The target was an aminotransferase from Actinomycetes, and the binder was a 90-residue miniprotein.

Target sequence: MELNGSPITESDLAALGLVGYGHFTSMRVENHAVRGLSQHMDRLIRDCRTVFDTELDPDRVRELIRHALPDTASPVVVRVTVFDPHLGLGKPGADADPQILVTSREAPAVPQAPLTLRSAVYTRDLPKTKHVGLFGSLYQRRLAQRDGADDVLFTLADGTITEIATSNIGVISDGQLIWPQAEVLPGITMRLLSQTLDEDVVVKPITLAELPHVDGAVATNAAVGVRAIARIDNVDLPVDHEMIARLRTEYESIPPQRI

Starting binder sequence: MRYVANVKLVGVYDIDEEEQEEIEEVLQEIAEEVIEEYGDEVDDPREMRRLIRRAAREWLEENRPDLKNVSLSIDVEKVTEEEYERRRRQ

In silico complex, binder last:
Amino acid sequence: MELNGSPITESDLAALGLVGYGHFTSMRVENHAVRGLSQHMDRLIRDCRTVFDTELDPDRVRELIRHALPDTASPVVVRVTVFDPHLGLGKPGADADPQILVTSREAPAVPQAPLTLRSAVYTRDLPKTKHVGLFGSLYQRRLAQRDGADDVLFTLADGTITEIATSNIGVISDGQLIWPQAEVLPGITMRLLSQTLDEDVVVKPITLAELPHVDGAVATNAAVGVRAIARIDNVDLPVDHEMIARLRTEYESIPPQRI
Amino acid sequence: MRYVANVKLVGVYDIDEEEQEEIEEVLQEIAEEVIEEYGDEVDDPREMRRLIRRAAREWLEENRPDLKNVSLSIDVEKVTEEEYERRRRQ
């Protein structure tokens, strides 16, 4: 656990937890390589401008990742968290000097079992930013899990689908992958799949009422890639449609970029 | 029956929202021009989508080559004249 290349102090780590202001990206690392590494860097740069009004150097981030990588052959999820341990609750408008925290954990096994979801009317603050302000998302996930689902699907009040708390959602219909037209986190896996599938990708509004008529659905994120969705609320979805297997294969065939 | 199209850039981080909207407005105009030119000749929405994609890609290659690899969402549908008139009045 390294902050700007050095072991993080207890006080700097406590500042992150007590203030909760920053942004991050999580990447699945295998053999020192990452699918969509440049896209992860681009999102960190954009989010650093939004959150800290600061230009982040992607070469510096990559160097710090390389320094902190565990010596293991097993896949890991590396999380890069950008925060300023001296930007406190009293003066959040002060000029920031954000620092780069690198942490890692064992990567989850893939493929993951099909996902079950409960819908909730909720929108993340700054939905296009991958910020550390996770309370609302965690609260909604908690309610969904206590109601027997694996995770939560967010909707607008009119039933328009946006995103899963931990993933983008894609809907499969008539040979197309459909991403919701809404303010969502533009996930790296979503972007990579859209580039690979190109002609078979559409962005348009999707509602809960349409779900009984779709051919399937997937959740996507950088930790696990493509995960089938088995059920949303009381609507069971096909988990074995050929497009789901195609999406998984297309994602896995994307060449990783070396860190 | 008439074609309507909606063109969007997918997952772009290297331009801001205002610039993305400006580009999408141009691509939308291009889509409307393609529909005006070929809409009576082309019966298959998939073929219309391919024509729009080609025109959009040509514009990006010439005017924004930095975005040549961006993913395009092109949603094309045929709608009734009643529905077309309704959307136009919005």
């Amino acid at each position: 656990m390294e902050l700007n290349g050095s072991p993080i102090t207890e006080s700097d780590l406590a500042a992150l937890g007590l203030v909760g202001y920053g942004h991050f990206t999580s990447m699945r690392v295998e053999n020192h390589a990452v699918r969509g590494l440049s896209q992860h860097m681009d999102r960190l740069i954009r989010d650093c401008r939004t959150v800290f009004d600061t230009e982040l150097d992607p070469d510096r981030v990559r160097e710090l990742i390389r320094h902190a990588l565990p010596d293991t052959a097993s896949p890991v999820v590396v999380r890069v968290t950008v925060f300023d341990p001296h930007l406190g609750l009293g003066k959040p408008g002060a000029d920031a000097d954000p620092q780069i925290l690198v942490t890692s954990r064992e990567a989850p096994a893939v493929p993951q079992a099909p996902l079950t979801l409960r819908s909730a009317v909720y929108t993340r603050d700054l939905p296009k930013t991958k910020h550390v302000g996770l309370f609302g998302s965690l609260y909604q996930r908690r309610l969904a899990q206590r109601d027997g689902a694996d995770d939560v699907l967010f909707t607008l009040a009119d039933g328009t689908i946006t995103e899963i708390a931990t993933s983008n959602i894609g809907v499969i219909s008539d040979g197309q992958l459909i991403w919701p037209q809404a303010e969502v986190l533009p996930g790296i896996t979503m972007r990579l799949l859209s580039q690979t599938l190109d002609e078979d990708v559409v962005v348009k509004p999707i509602t809960l009422a349409e779900l009984p008529h779709v051919d399937g659905a997937v959740a996507t994120n950088a930790a696990v890639g493509v995960r089938a969705i088995a059920r949303i609320d009381n609507v069971d979805l096909p988990v074995d449609h050929e497009m789901i297997a195609r999406l998984r294969t297309e994602y896995e065939s994307i060449p990783p970029q070396r860190i | 029956m008439r074609y309507v199209a909606n063109v969007k850039l997918v997952g772009v981080y290297d331009i801001d929202e205002e610039e993305q909207e400006e580009i999408e407005e141009v691509l939308q105009e291009i889509a409307e021009e393609v529909i005006e030119e070929y809409g009576d000749e082309v019966d298959d929405p998939r073929e219309m989508r391919r024509l729009i994609r080609r025109a959009a890609r040509e514009w990006l290659e010439e005017n924004r080559p930095d975005l040549k690899n961006v993913s395009l969402s092109i949603d094309v549908e045929k709608v009734t004249e009643e529905e077309y008139e309704r959307r136009r009045r919005q």

The site comprised helical residues such as Arg43, Arg191 and Ser194, neighbouring loops, and a strand running from Val201 to Lys204. Binder Tyr13 lay against target Arg43, Arg46, Pro186 and Arg191, binder Ser73 met the strand, and binder Arg53 and Arg57 formed salt bridges with target Asp198. All structures and effects on binding described here were computed rather than measured. Each step mutated the template, the best design up to that point, and was judged against it.

The first step examined Y13F with S73V, and the prediction was greatly reduced binding. Binder loop residue Tyr13 had hydrogen-bonded to the backbone of target Pro186, and strand residue Ser73 to that of target Val203. Both mutations removed a hydroxyl, and the variant could not be placed reliably. Either loss might have been responsible.

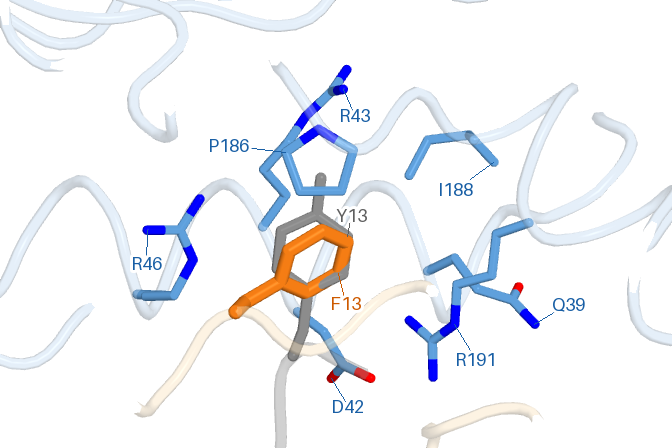
Y13F, with the old side chain gray, the new one orange, and target residues including Arg43, Pro186 and Arg191 blue. Only one of the repeated predictions is pictured each time, with dashes for its possible hydrogen bonds; the text counts only contacts that most of the models share.

S71M with E77A was judged a loss for predicted binding. The binder's Ser71, in a loop, had touched target Ser194 and Gln195 and hydrogen-bonded to the Ser194 backbone, while Glu77 had made no lasting contact. No dependable complex emerged. Methionine may have been too long for the position, although it was not tested alone.

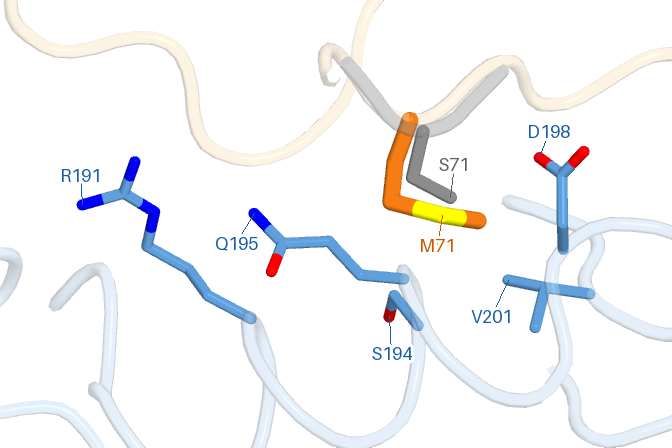
S71M beside target Arg191, Ser194 and Gln195.

The variant carrying S71N and D75E showed a fall in predicted affinity. Asparagine kept binder position 71 polar but enlarged it, and glutamate lengthened a strand side chain that had rested on target Val202. The binding mode became uncertain, leaving the cause unresolved.

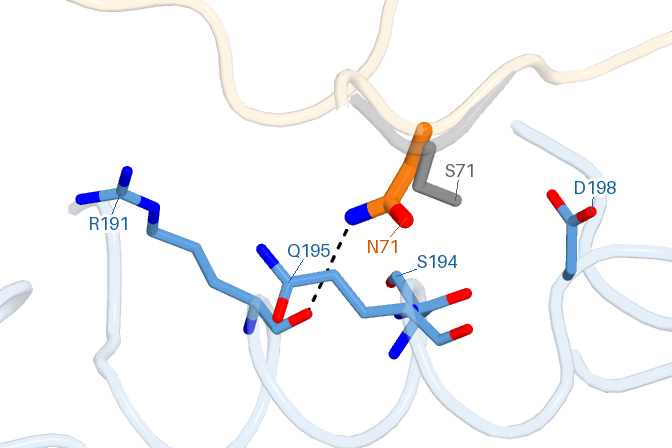
S71N near target Ser194, Gln195 and Asp198.

The binder was next changed by R50E and D75G, and severe impairment of binding was predicted. Arg50, in its second helix, had grazed target Glu199, so the charge reversal could have introduced repulsion. Glycine removed the side chain facing target Val202 and generally destabilizes strands. The model gave no trustworthy placement from which to separate these effects.

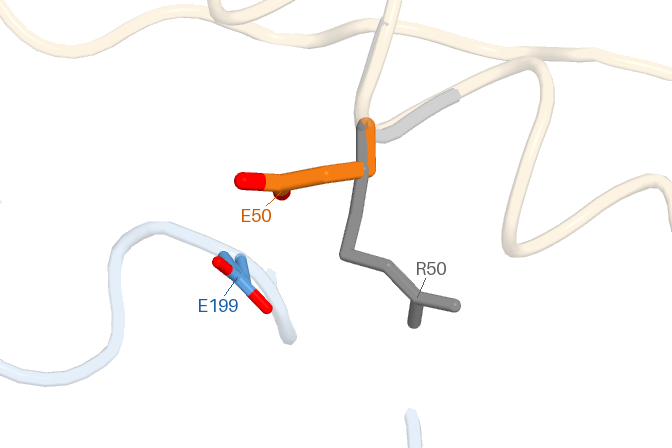
R50E near target Glu199, with the variant overlaid on the template's pose.

With V10I, the binder was expected to hold the target more tightly. Binder loop residue Val10 had only brushed target Ser194 and Val203, whereas isoleucine packed against both, suggesting that the extra carbon filled available space. Binder Tyr13 also reached target Gln39 and Asp42, although hydrogen bonds from binder Arg49 and Ser71 to the backbones of target Glu199 and Ser194 disappeared. This variant became the template.

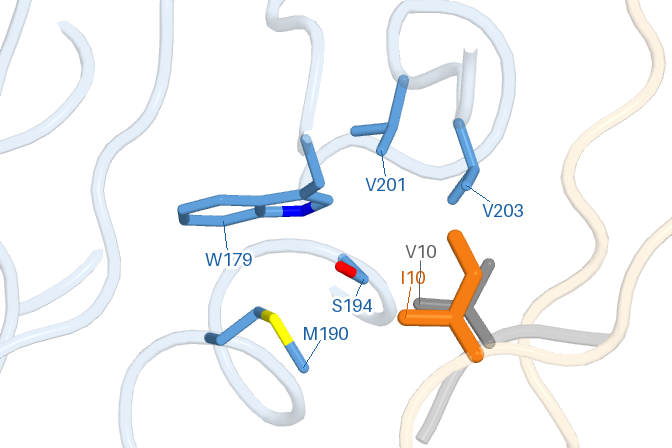
V10I among target Met190, Ser194 and Val203.

For R53Y with D75M, the prediction was reduced binding. In the binder's second helix, tyrosine exchanged the salt bridge to target Asp198 for a hydrogen bond. Met75 packed against target Val202 and Lys204 more fully than aspartate had, and binder Arg49 regained its hydrogen bond, but Tyr13 lost target Gln39 and Asp42. The additions apparently did not repay the losses.

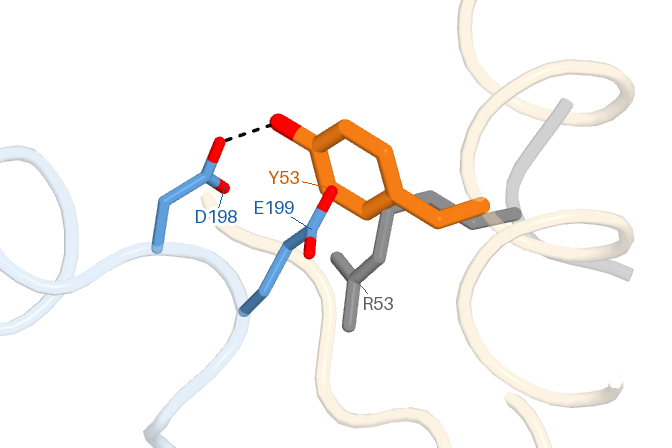
R53Y opposite target Asp198 and Glu199.

S73I alone amounted to a large loss of predicted binding, and no credible complex was obtained. Binder Ser73 had fitted against target Val202 and Val203 while hydrogen-bonding to the Val203 backbone. Isoleucine, like the valine tried earlier, is branched and lacks a hydroxyl. Despite its hydrophobic neighbours, this position seemed to need a small polar side chain.

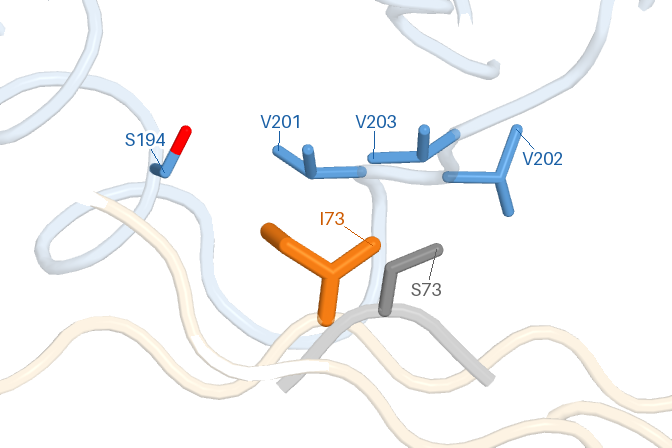
S73I beside target Val201, Val202 and Val203.

Combining R49A and R53Y produced a steep drop in predicted affinity. Binder Arg49 had made only glancing contact with target Gln176 and Glu199, while Arg53 had paired with target Asp198. The variant had no well-defined position on the target, plausibly because its helix now offered less positive charge to this acidic loop.

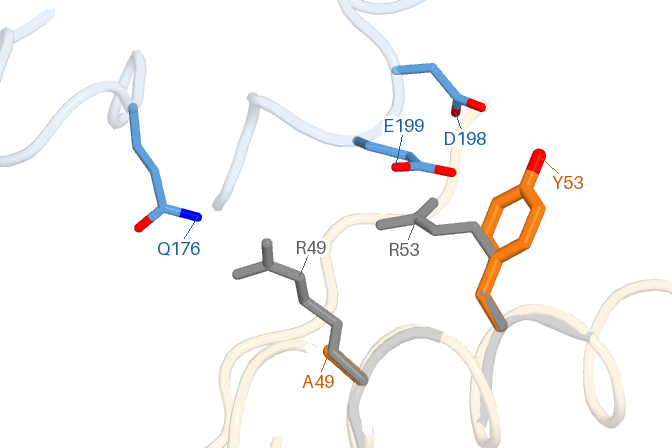
R53Y and R49A near target Gln176, Asp198 and Glu199, overlaid on the template's pose.

When R53Q and L72P were introduced, binding was predicted to be badly impaired. Glutamine could not preserve the salt bridge to target Asp198. Binder Leu72 had scarcely met target Asp198 and Val201, but proline lacks a backbone NH and could have distorted the strand carrying Ser73. The predicted arrangement was too uncertain to distinguish these explanations.

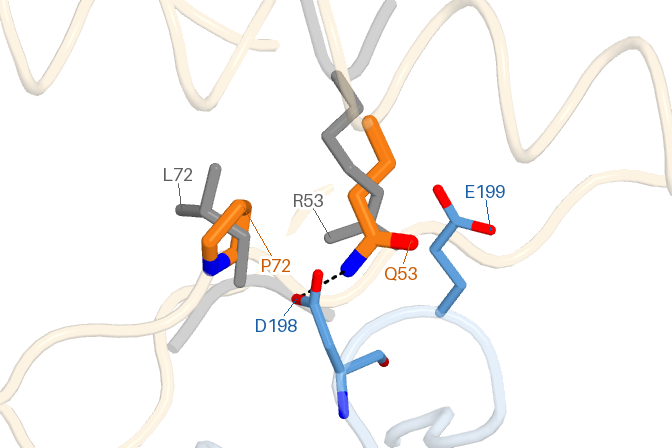
R53Q and L72P in the region of target Asp198 and Glu199.

With I10K and R49L, the binder was expected to bind far more weakly. Lysine put a charge where binder Ile10 had packed against target Ser194 and Val203, and leucine removed one near target Glu199. Burying lysine would probably be costly, but no convincing complex was available to confirm this.

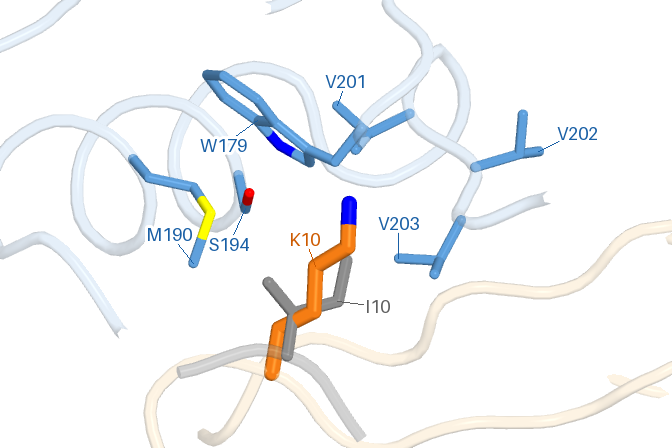
I10K near target Met190, Ser194 and Val203, overlaid on the template's pose.

Y13F was then examined with S71F, and the prediction was sharply reduced binding, with no reliable placement. Binder Tyr13 had been hydrogen-bonding to the backbones of target Pro186 and Gly187, which a phenylalanine side chain cannot do. The other ring replaced the small binder Ser71 beside target Ser194 and Gln195. Lost bonding and crowding were both plausible causes.

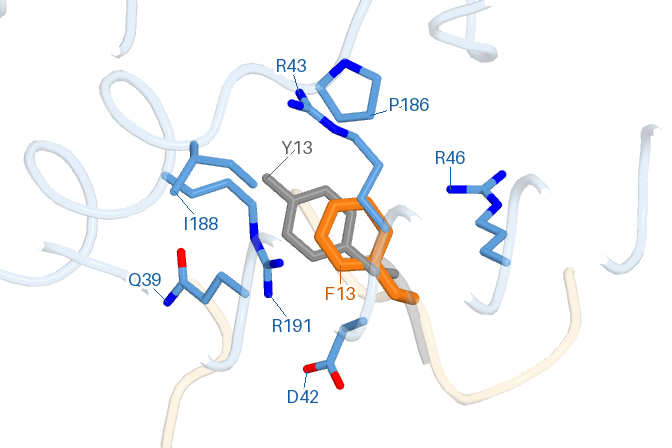
Y13F among target Gln39, Arg43, Pro186 and Ile188.

D14N with S71A was judged a gain for predicted binding. Binder loop position 14 made no persistent contact before or after. Ala71 gave up serine's hydrogen bond, by then to the backbone of target Gln195, yet packed against Ser194 and Gln195, and binder Ile10 reached target Met190. Small size seemed to matter more than a hydroxyl at position 71, although the removal of charge at 14 might also have contributed. Both mutations entered the template.

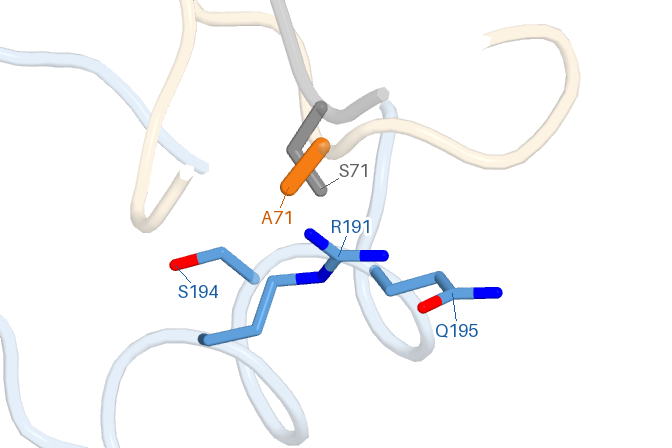
S71A beside target Arg191, Ser194 and Gln195.

The Y13D variant showed a decline in predicted affinity. Aspartate formed salt bridges with target Arg46 and Arg191, but surrendered tyrosine's backbone hydrogen bonds and its packing against target Gln39, Asp42, Arg43, Pro186 and Ile188. Binder Ile10 also lost target Met190. Charge pairing apparently could not replace a ring that fitted the site.

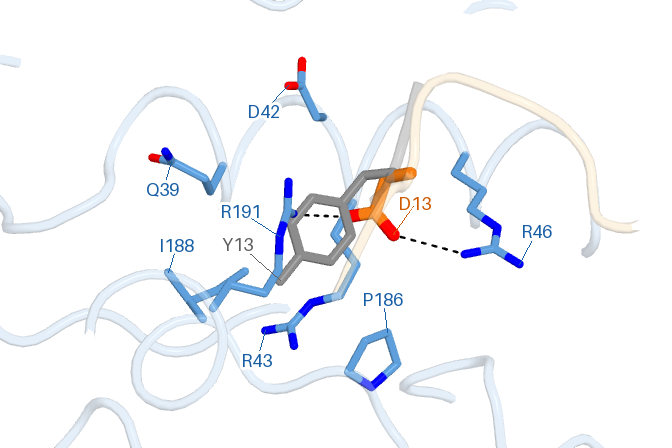
Y13D near target Arg43, Arg46 and Arg191.

The same binder loop was changed by V12L and Y13P, and weaker binding was predicted. Leu12, like valine before it, made only marginal contact with target Arg191. Pro13 retained just target Asp42 from tyrosine's broad footprint, and binder Ile10 again left target Met190. Losing tyrosine was the likelier cause, consistent with Y13D.

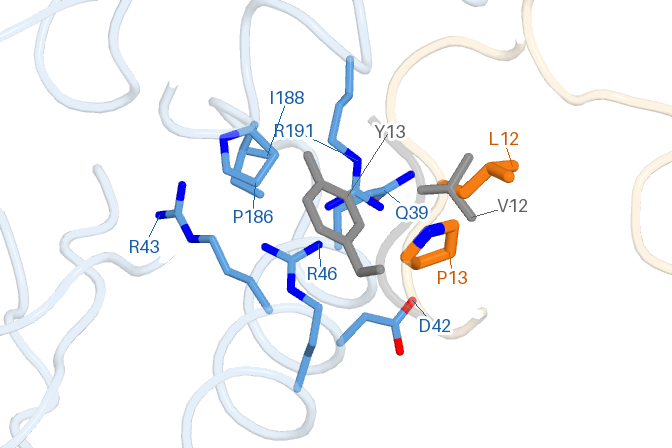
Y13P and V12L near target Asp42, Arg46 and Arg191.

With G11E, the binder was expected to bind less tightly. This binder loop position kept its backbone hydrogen bond to target Arg191 and gained packing against Pro186, Met190 and Arg191, while binder Lys8 settled against target Gln181. However, binder Ile10 lost target Met190, and Tyr13 lost its bond to target Gly187. The new side chain seemed to displace its neighbours.

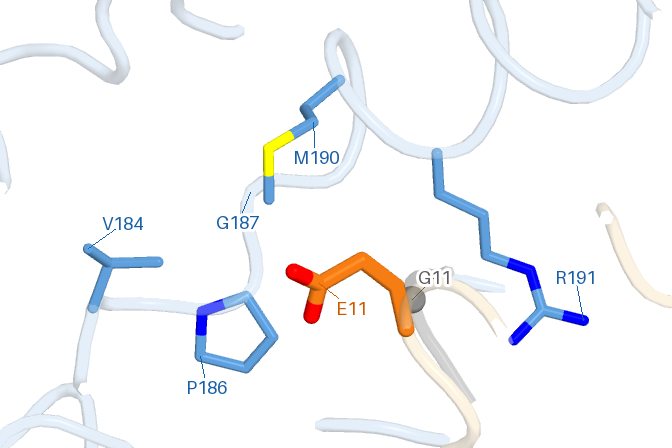
G11E among target Pro186, Met190 and Arg191.

For K8M with N69D, the prediction was enhanced binding. In the binder's first strand, Lys8 had only skimmed target Gln181, whereas the uncharged methionine packed against Gln181 and Val203. Binder loop residue Asp69 kept asparagine's backbone hydrogen bond to target Gln195. The added packing offered the more visible explanation, but neither mutation was tested alone. Both were retained.

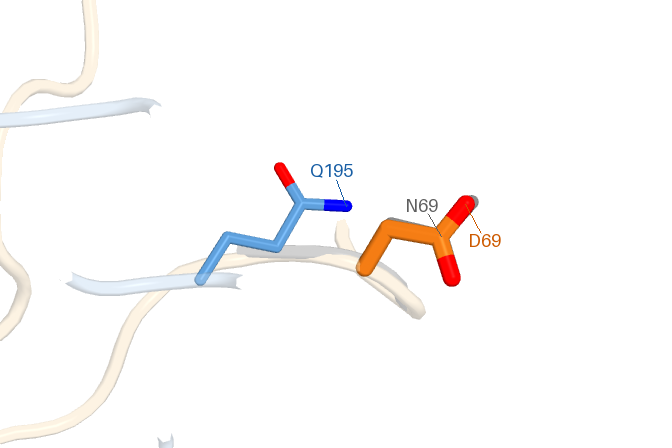
N69D beside target Gln195.

This variant was the best overall. Carrying K8M, V10I, D14N, N69D and S71A, it had a confidently modelled interface and was predicted to bind far better than the starting design.

Final binder sequence: MRYVANVMLIGVYNIDEEEQEEIEEVLQEIAEEVIEEYGDEVDDPREMRRLIRRAAREWLEENRPDLKDVALSIDVEKVTEEEYERRRRQ

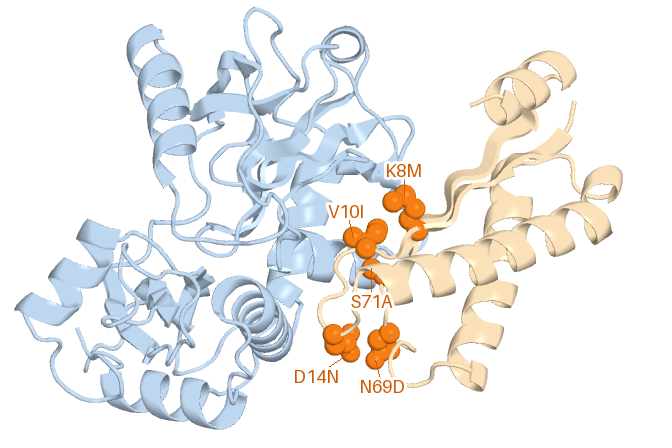
The final complex, with the target pale blue, the binder pale orange, and side chains differing from the start shown as orange spheres.

For this target, the predictions favored a binder with tyrosine at position 13, combining broad packing with hydrogen bonds to the target backbone at Pro186 and Gly187. They favored glycine at 11, isoleucine at 10 against target Met190, Ser194 and Val203, and, less certainly, methionine at 8. Small side chains suited the other side of the site, with alanine at 71 and serine at 73. Arginines at 53 and 57 paired with target Asp198, and Glu17 with target Lys128, although positions 17 and 57 were never varied.

The clearest changes to avoid, according to the predictions, were replacing Tyr13, adding glutamate at 11 and placing a branched hydrophobe at 73. Paired mutations also argued against enlarging 71, charging 10, putting proline at 72 or removing arginines opposite the target's acidic loop. New contacts were a poor bargain when they came at the expense of those made by Ile10 and Tyr13.